The binder covers a patch of an arsenate reductase family protein from bacteria, where short stretches of helix meet several loops. Lysines and arginines are scattered across this surface, along with small polar residues, a tryptophan and an aspartate.

Target sequence: MITVYGIKTCGSVRNALKFFKDHNIEVDFFDFKQKSPTASQIKDWTKKVDINILFNSKGTKYKTLNLKELNLDDNGKYEWLCKEPMLFKRPVIEYGDKLVVAWDEEEYKKTFL

Starting minibinder, 83 residues long: DLREDVENRINEILMKNPEVKVSDKKVEILADYLAYLYLTTGFKTVSAIFEDDNGNSYKVEVEFEKDEGIVYVSKIKLIKLNQ

The two are predicted to dock like this:
Amino acid sequence: MITVYGIKTCGSVRNALKFFKDHNIEVDFFDFKQKSPTASQIKDWTKKVDINILFNSKGTKYKTLNLKELNLDDNGKYEWLCKEPMLFKRPVIEYGDKLVVAWDEEEYKKTFL
Amino acid sequence: DLREDVENRINEILMKNPEVKVSDKKVEILADYLAYLYLTTGFKTVSAIFEDDNGNSYKVEVEFEKDEGIVYVSKIKLIKLNQ
Repeated sequence: MITVYGIKTCGSVRNALKFFKDHNIEVDFFDFKQKSPTASQIKDWTKKVDINILFNSKGTKYKTLNLKELNLDDNGKYEWLCKEPMLFKRPVIEYGDKLVVAWDEEEYKKTFL
Repeated sequence: DLREDVENRINEILMKNPEVKVSDKKVEILADYLAYLYLTTGFKTVSAIFEDDNGNSYKVEVEFEKDEGIVYVSKIKLIKLNQ
């Protein structure tokens, strides 16, 4: 089962969904605007992928919250991701035991095809 | 928005090409300009030429797609120019 986490208006999410559609791969979609992943689920993700890969320090939400001034350590980044899922790099994709972050066509080909 | 999507894609390709040194401000300007070109011309593919901090010239080329009323960056290329 493949689950894609993000928002439908994000270009990287659009690219990911198109990739799965073009290759006839069914996916579930989890919309960050409708619900947040649980703290336990986010904790599990941080065991699979370095939190600095998951945490978007270049995006609009990071800038508007002025998070640079907080000099967040990893625990602080984890706590912010639990409160504000728009701070995740998008998409986040669950595929069995694997977690794939962001859009990269070559990585998707290697992983999902 | 579209400018944000272009900016994100430029940042991603720069991460894959670390020898290309470009300030965050120049990335914002490029993203604004490329989004502006698409919005004013409607051309599927637009481009800009820039210099990195080392004086090397590059062309960034962005292809847009529209699906379900949403315009997004479908492809991006970074091309080093001979100068």

Every structure and binding effect described here comes from computation, and none has been measured. Each design makes changes to the binder and is compared with the best design so far.

## Design 1: Along strand 3

Q: Imagine the starting binder with Tyr72→Gln, Val73→Asp and Ser74→Gln. How does its affinity compare?

A: Predicted affinity is far lower. Originally, binder Tyr72 rests against target Gly11, Arg14 and Asn15. That asparagine also hydrogen-bonds to the binder's Val73 backbone and grazes its Ser74. The altered binder has no reliable modelled placement, and this design alone cannot divide the blame.

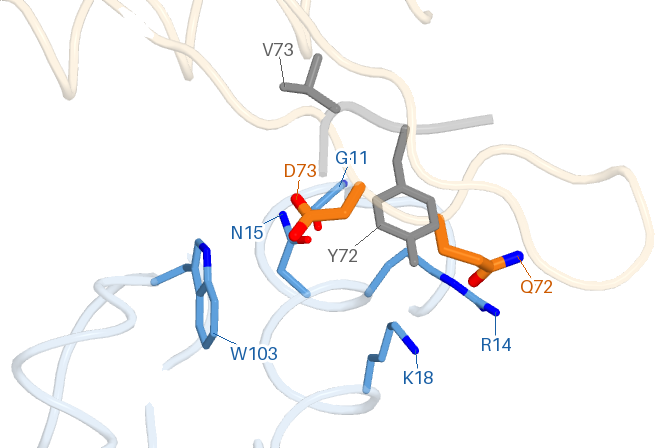
Tyr72→Gln and Val73→Asp are overlaid on the earlier pose near target Gly11, Arg14 and Asn15, with old side chains gray, new ones orange and target residues blue. Throughout, dashed lines are the polar contacts of just the one model drawn; a bond that most other predictions lack is treated as absent in the text.

## Design 2: Tryptophan in helix 1

Q: Does Glu7→Trp improve recognition of the target?

A: No, predicted recognition worsens. Binder Glu7 forms a salt bridge with target Lys63, which neutral tryptophan cannot do. The lost charge pair is a plausible cause, though the new arrangement is uncertain.

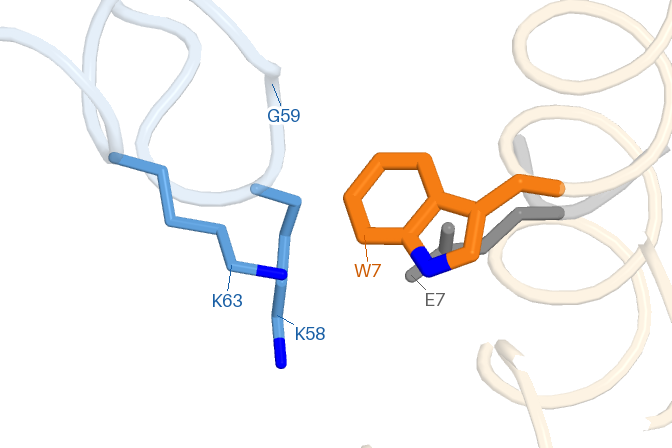
Glu7→Trp appears with target Lys58, Gly59 and Lys63.

## Design 3: Helix 2 and strand 3

Q: Do Asp24→Ala, Tyr72→Phe and Val73→Trp disrupt association with the target?

A: Yes, association is predicted to suffer. The binder gives up Asp24's salt bridge to target Lys58, loses the Tyr72 hydroxyl, and gains bulk where its backbone meets target Asn15. With no dependable structure for the result, any of these could be responsible.

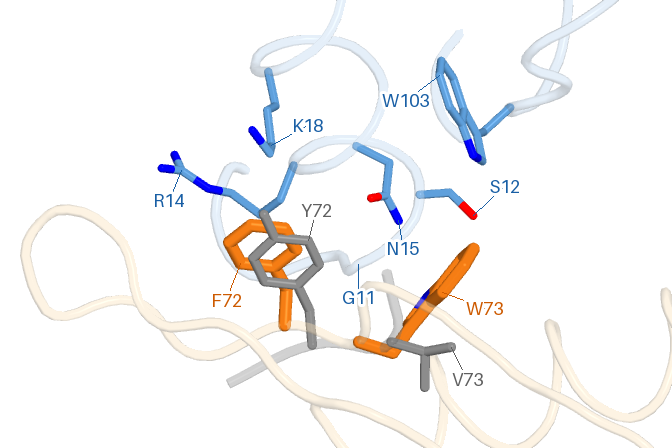
Tyr72→Phe and Val73→Trp are shown with target Gly11, Arg14, Asn15 and Trp103.

## Design 4: Alanine at position 74

Q: Rate Ser74→Ala: helps, hurts or neutral?

A: Neutral, by prediction. Serine and alanine both just brush target Asn15 from strand 3, suggesting that the hydroxyl contributes little. The serine stays.

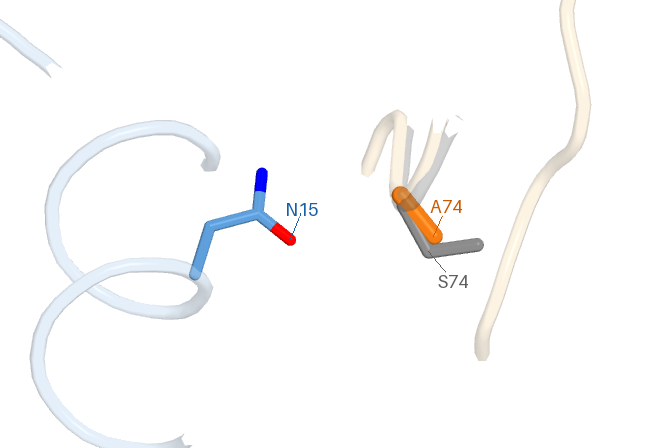
Ser74→Ala is drawn beside target Asn15.

## Design 5: A shorter acid in a loop

Q: Suppose the only difference is Glu68→Asp. What happens to affinity?

A: Computed affinity is roughly unchanged. Binder Glu68 forms a salt bridge with target Arg14, while the shorter aspartate hardly reaches it. That bridge seems dispensable, perhaps because binder Asp67 also pairs with the arginine. The change is not kept.

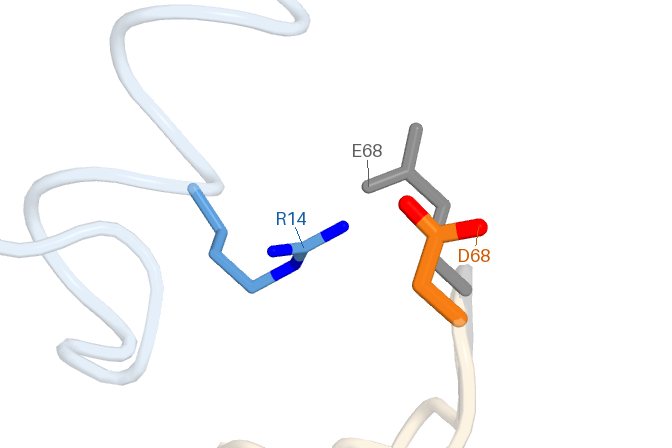
Glu68→Asp appears next to target Arg14.

## Design 6: Glutamine at position 72

Q: Does Tyr72→Gln alone give better recognition?

A: No, modelled recognition is much worse. Tyrosine offers a broad, flat ring to target Gly11, Arg14 and Asn15, and glycine's lack of a side chain lets a ring lie close. Glutamine probably cannot cover that surface, and no clear binding arrangement emerges. This change could by itself account for the large loss in design 1.

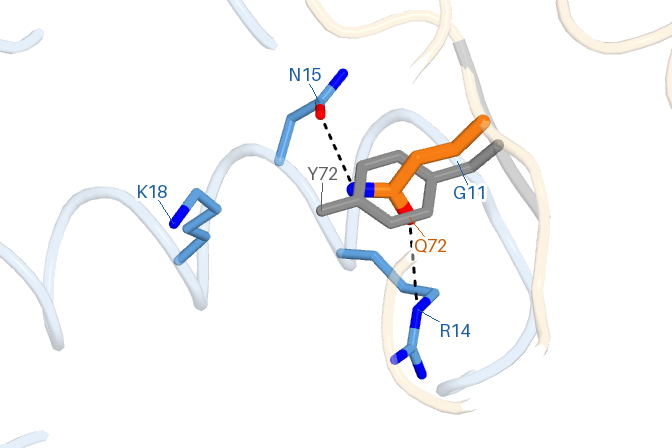
Tyr72→Gln is shown with target Gly11, Arg14, Asn15 and Lys18.

## Design 7: Arginine at position 72

Q: Does Tyr72→Arg disrupt association?

A: Yes, severely, according to the prediction. The binder again loses its ring over target Gly11 and cannot be placed with confidence. A positive charge near target Arg14 may add trouble, but neutral glutamine also fares badly, so lost packing is the likelier shared cause.

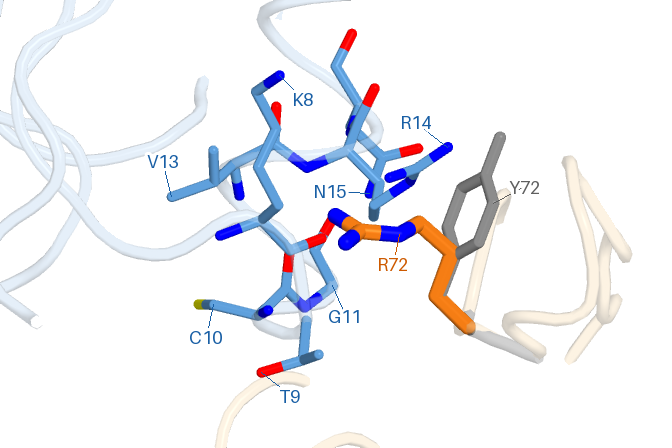
Tyr72→Arg is overlaid on the earlier pose near target Thr9, Gly11, Arg14 and Asn15.

## Design 8: Acids around a turn

Q: Do Asp67→Glu, Glu68→Asp and Ile70→Glu help, hurt or make no difference?

A: They are predicted to hurt. In the starting binder, Asp67 on strand 2 and neighbouring Glu68 pair with target Arg14, while Ile70 on strand 3 lies against target Thr9 and Arg14. The new contacts are unresolved. Since Glu68→Asp is neutral alone, suspicion falls on the other changes, perhaps the swap of a greasy side chain for a charged one.

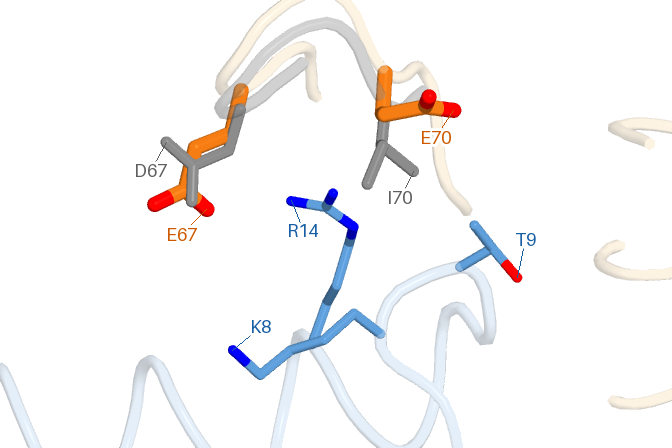
Ile70→Glu and Asp67→Glu appear with target Lys8, Thr9 and Arg14.

## Design 9: Tyrosine early in helix 1

Q: Picture the binder with just Glu4→Tyr. How does its affinity compare?

A: Expected affinity is comparable. Binder Glu4 hydrogen-bonds to target Thr60, whereas tyrosine only skims it, so this bond appears to matter little here. Glutamate is retained.

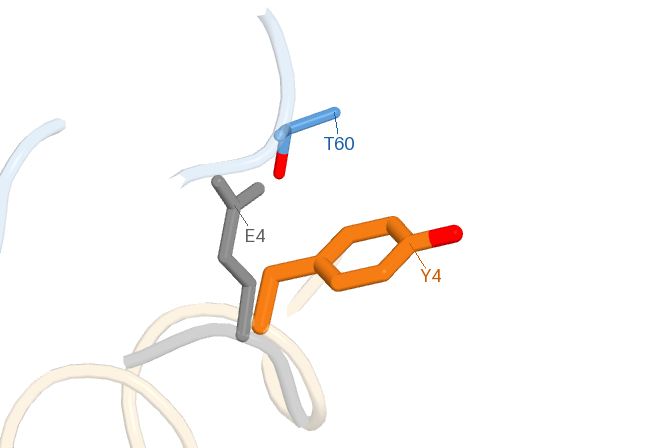
Glu4→Tyr is drawn beside target Thr60.

## Design 10: Two helices and a strand

Q: Do Glu7→Met, Glu28→Lys and Val73→Asn improve recognition?

A: No, predicted recognition falls sharply. Target Lys63 loses its partner, binder Glu7, while nearby Glu28 on binder helix 2 turns positive, which could repel it. Asparagine also suits a strand less well than valine and might disturb the backbone bond to target Asn15. These remain guesses, because the resulting complex is poorly defined.

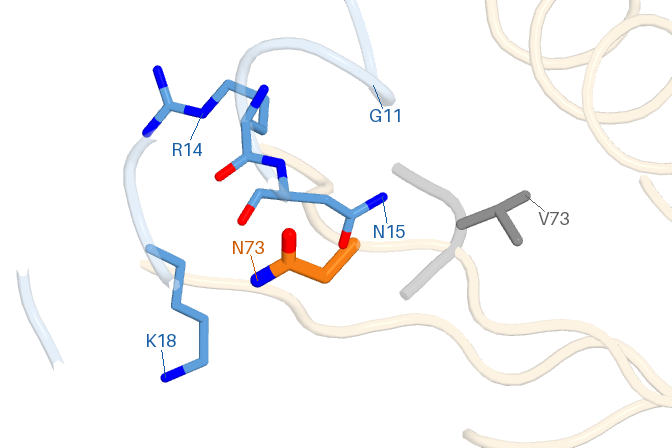
Val73→Asn is overlaid on the earlier pose near target Gly11, Arg14, Asn15 and Lys18.

## Design 11: Positions 5, 35 and 67

Q: Do Asp5→Asn, Ala35→Val and Asp67→Phe disrupt association?

A: Yes, computed association weakens. Binder Asp5 hydrogen-bonds to the backbone of target Gly11, and binder Asp67 holds target Arg14 through a salt bridge and a backbone hydrogen bond. Ala35, in binder helix 2, has no lasting target contact. Losing the acids may explain the result, but there is no trustworthy new structure to check. The starting binder remains the best design so far.

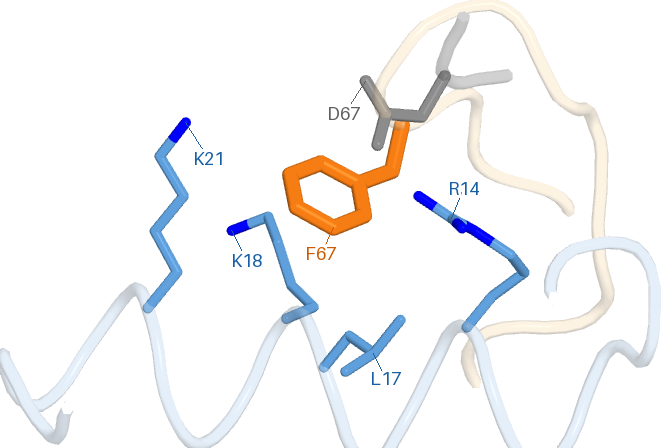
Asp67→Phe appears with target Arg14, Leu17, Lys18 and Lys21.

## Design 12: Aspartate late in helix 1

Q: Rate Met15→Asp: helps, hurts or neutral?

A: It helps predicted binding. Methionine makes no sustained contact with the target, while aspartate comes lightly against target Lys89. Opposite charges attract even without close packing, which probably explains the gain. This becomes the best design so far.

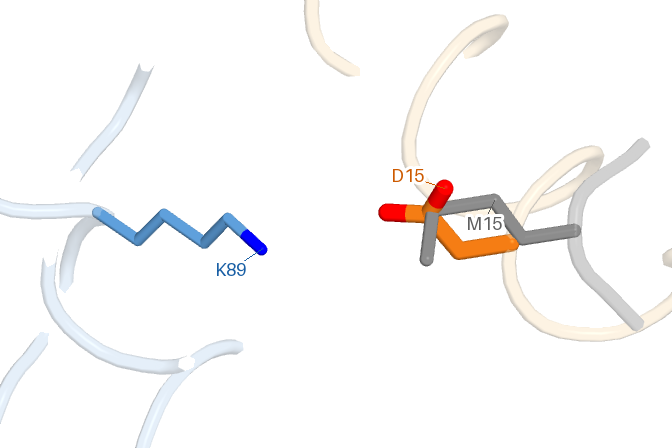
Met15→Asp is shown beside target Lys89.

## Design 13: Two valines and an acid

Q: Imagine adding Val6→Ala, Asp67→Glu and Val71→Gln. Where does affinity go?

A: Predicted affinity is higher, and all three changes carry forward. Binder Glu67 keeps the salt bridge to target Arg14 without the backbone bond, while binder positions 6 and 71 have no steady target contact before or after.

Elsewhere, binder Arg9 now lies against target Ser12 and hydrogen-bonds to it, and binder Lys16 bonds to the backbone of target Trp103. Binder Glu68 loses its bridge to target Arg14, and binder Val73 its bond to target Asn15. The interface seems to shift toward helix 1, though no single change can claim the credit.

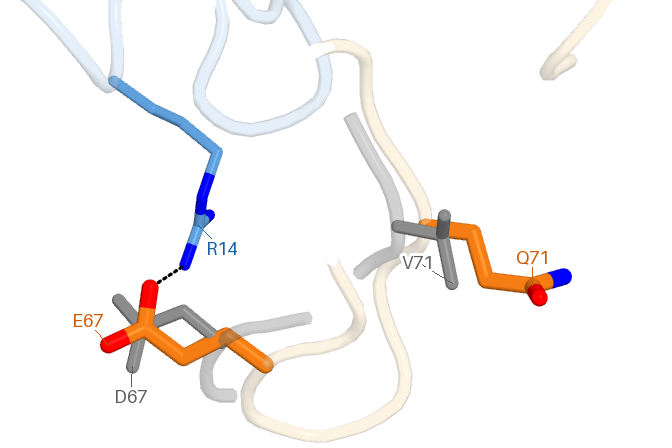
Asp67→Glu and Val71→Gln are drawn with target Arg14.

## Design 14: Charges along helix 1

Q: Do Arg3→Glu, Glu12→Tyr and Lys16→Glu improve recognition?

A: No, modelled recognition is far worse. Binder Lys16 forms a salt bridge with target Asp104, and glutamate puts a like charge there instead, a likely source of repulsion. Binder Tyr12 trades a hydrogen bond to target Ser12 for packing against target Lys89 and Ala102 and a bond to the target's Arg90 backbone.

Binder position 3 also loses its slight contact with target Thr60, and binder Arg9 leaves target Ser12. Neither the tyrosine's contacts nor a restored bridge from binder Glu68 to target Arg14 compensates, so the changes are dropped.

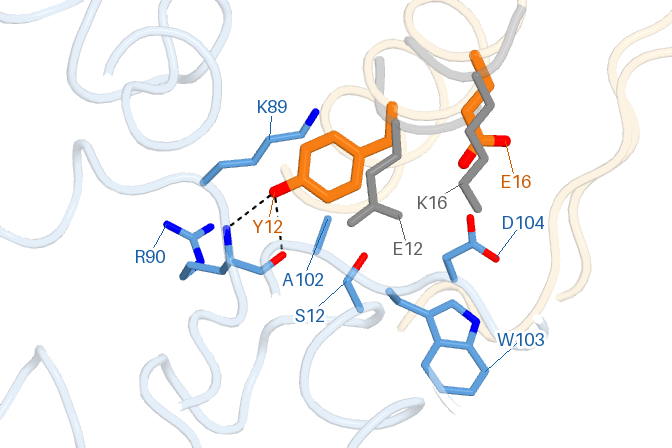
Glu12→Tyr and Lys16→Glu appear with target Ser12, Lys89, Arg90, Ala102 and Asp104.

## Design 15: Tryptophan at position 70

Q: Does Ile70→Trp disrupt association?

A: Yes, association is expected to weaken. Tryptophan keeps isoleucine's contact with target Thr9 and reaches target Lys8 too. However, binder Asp15 loses the salt bridge that it makes with target Lys89 in the best design so far. The bulky ring may nudge the whole binder, and isoleucine stays.

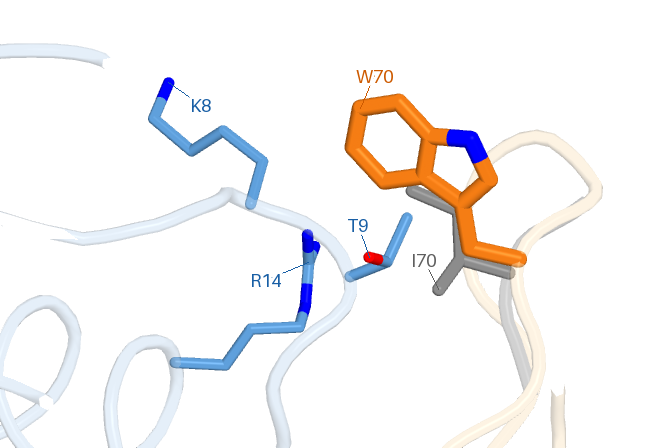
Ile70→Trp is shown with target Lys8, Thr9 and Arg14.

## Design 16: Loops and strand 1

Q: How do Asn17→His, Phe43→Glu and Glu51→Ile rate: helpful, harmful or neutral?

A: Helpful, by prediction, and all three are kept. None of these positions holds a contact with the target before or after. Binder Glu12 gains packing against target Trp103, but the contacts do not explain how. An indirect effect on the binder's fold is possible, since isoleucine generally suits strands.

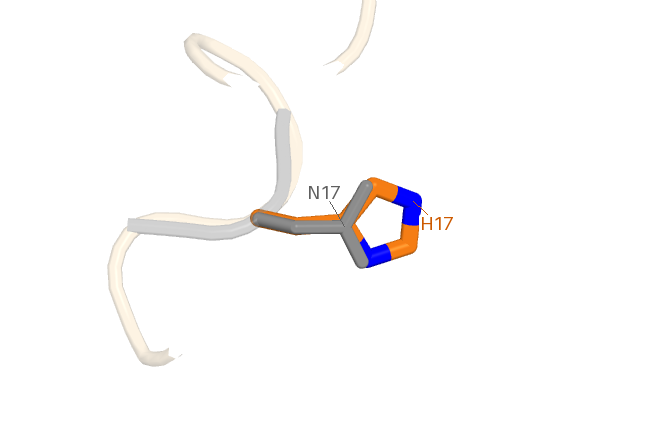
Asn17→His is shown, with no target residue near enough to draw.

## Design 17: An amide and two tyrosines

Q: Suppose the binder now takes Glu4→Asn, Glu28→Tyr and Ser74→Tyr. How does affinity compare?

A: Computed affinity is much lower, and the changes are discarded. Binder Glu28 by now forms a salt bridge with target Lys63, which tyrosine abandons. Binder Asn4 only grazes target Thr60, where glutamate both packs and hydrogen-bonds. Binder Tyr74 preserves serine's backbone bond to target Asn15 and adds contact with target Lys18.

Meanwhile, binder Arg9 releases target Ser12, and binder Glu12 loses a bond to the backbone of target Trp103. Together, the losses along the helices appear to outweigh the added packing.

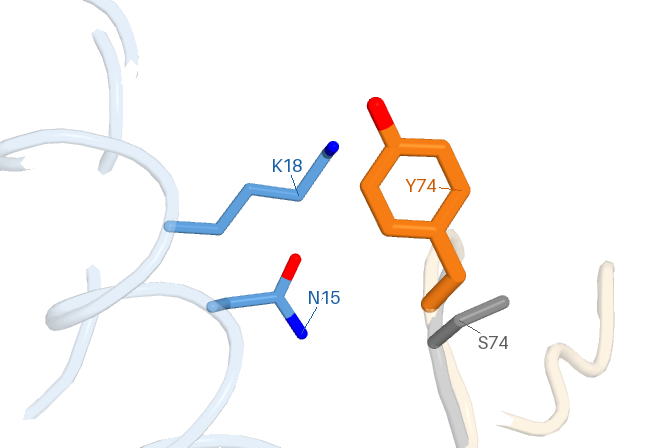
Ser74→Tyr appears beside target Asn15 and Lys18.

## Design 18: Three glutamates

Q: Do Glu7→Asp, Glu43→Phe and Glu67→Phe improve recognition?

A: No, predicted recognition drops steeply, so none is kept. Binder Asp7 still pairs with target Lys63, and binder position 43 stays out of contact. Binder Phe67 exchanges the salt bridge to target Arg14 for a backbone bond and spreads across target Arg14, Leu17, Lys18 and Lys21. Binder Glu68 gains bridges to target Arg14 and Lys21.

Yet binder Arg9 and Glu12 lose the same contacts as in design 17. A closer fit at the strands may come at the expense of helix 1.

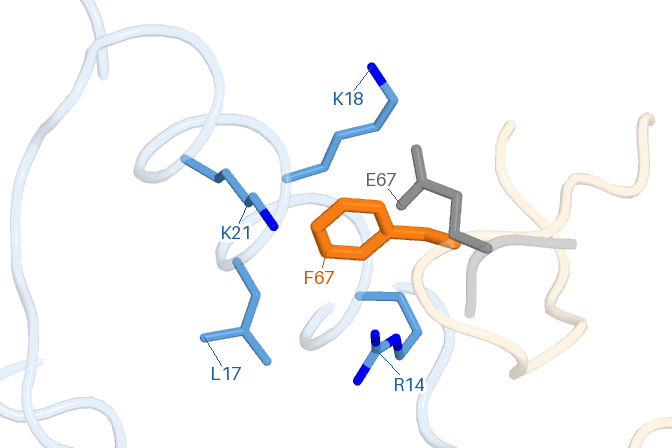
Glu67→Phe is shown with target Arg14, Leu17, Lys18 and Lys21, with the old binder overlaid on the new pose.

## The final binder

Design 16 is the best overall, with far better predicted binding than the start and a confidently modelled interface. It carries Val6→Ala, Met15→Asp, Asn17→His, Phe43→Glu, Glu51→Ile, Asp67→Glu and Val71→Gln.

Final sequence: DLREDAENRINEILDKHPEVKVSDKKVEILADYLAYLYLTTGEKTVSAIFIDDNGNSYKVEVEFEKEEGIQYVSKIKLIKLNQ

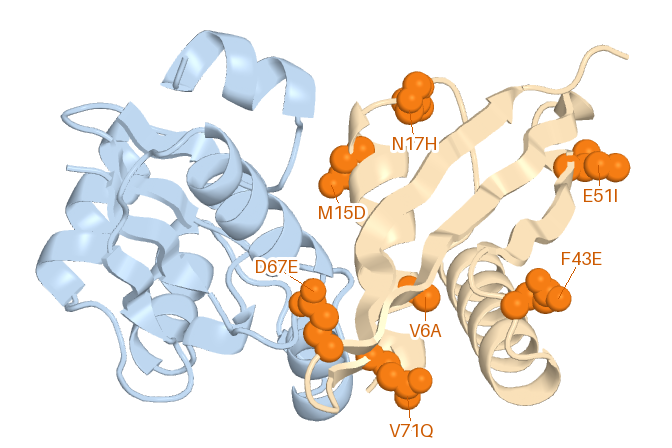
The final complex has the target in pale blue and the binder in pale orange, with side chains that differ from the start as orange spheres.

## What this target wants

The predictions favor matched charges: binder acids at 7 and 28 for target Lys63, at 15 for target Lys89 and at 67 for target Arg14, with a lysine at 16 for target Asp104. Helix 1 supplies a polar network as well. Its Glu4 and Asp5 bond to target Thr60 and Gly11, its Arg9 to target Ser12 and Asn15, and its Glu12 to target Ser12 and Trp103.

On strand 3, they favor tyrosine at 72 over target Gly11 and Arg14, a modest hydrophobic side chain such as isoleucine at 70 against target Thr9, and a backbone within reach of target Asn15. Binder positions 4, 68 and 74 each tolerate a substitution, at least in the starting design.

The predictions argue against flexible polar residues at 72, a bulky ring at 70 and, from grouped changes only, like charges facing target Asp104 or Lys63. Extra aromatic packing also deserves caution: whenever it arrives with lost contacts along helix 1, predicted binding falls.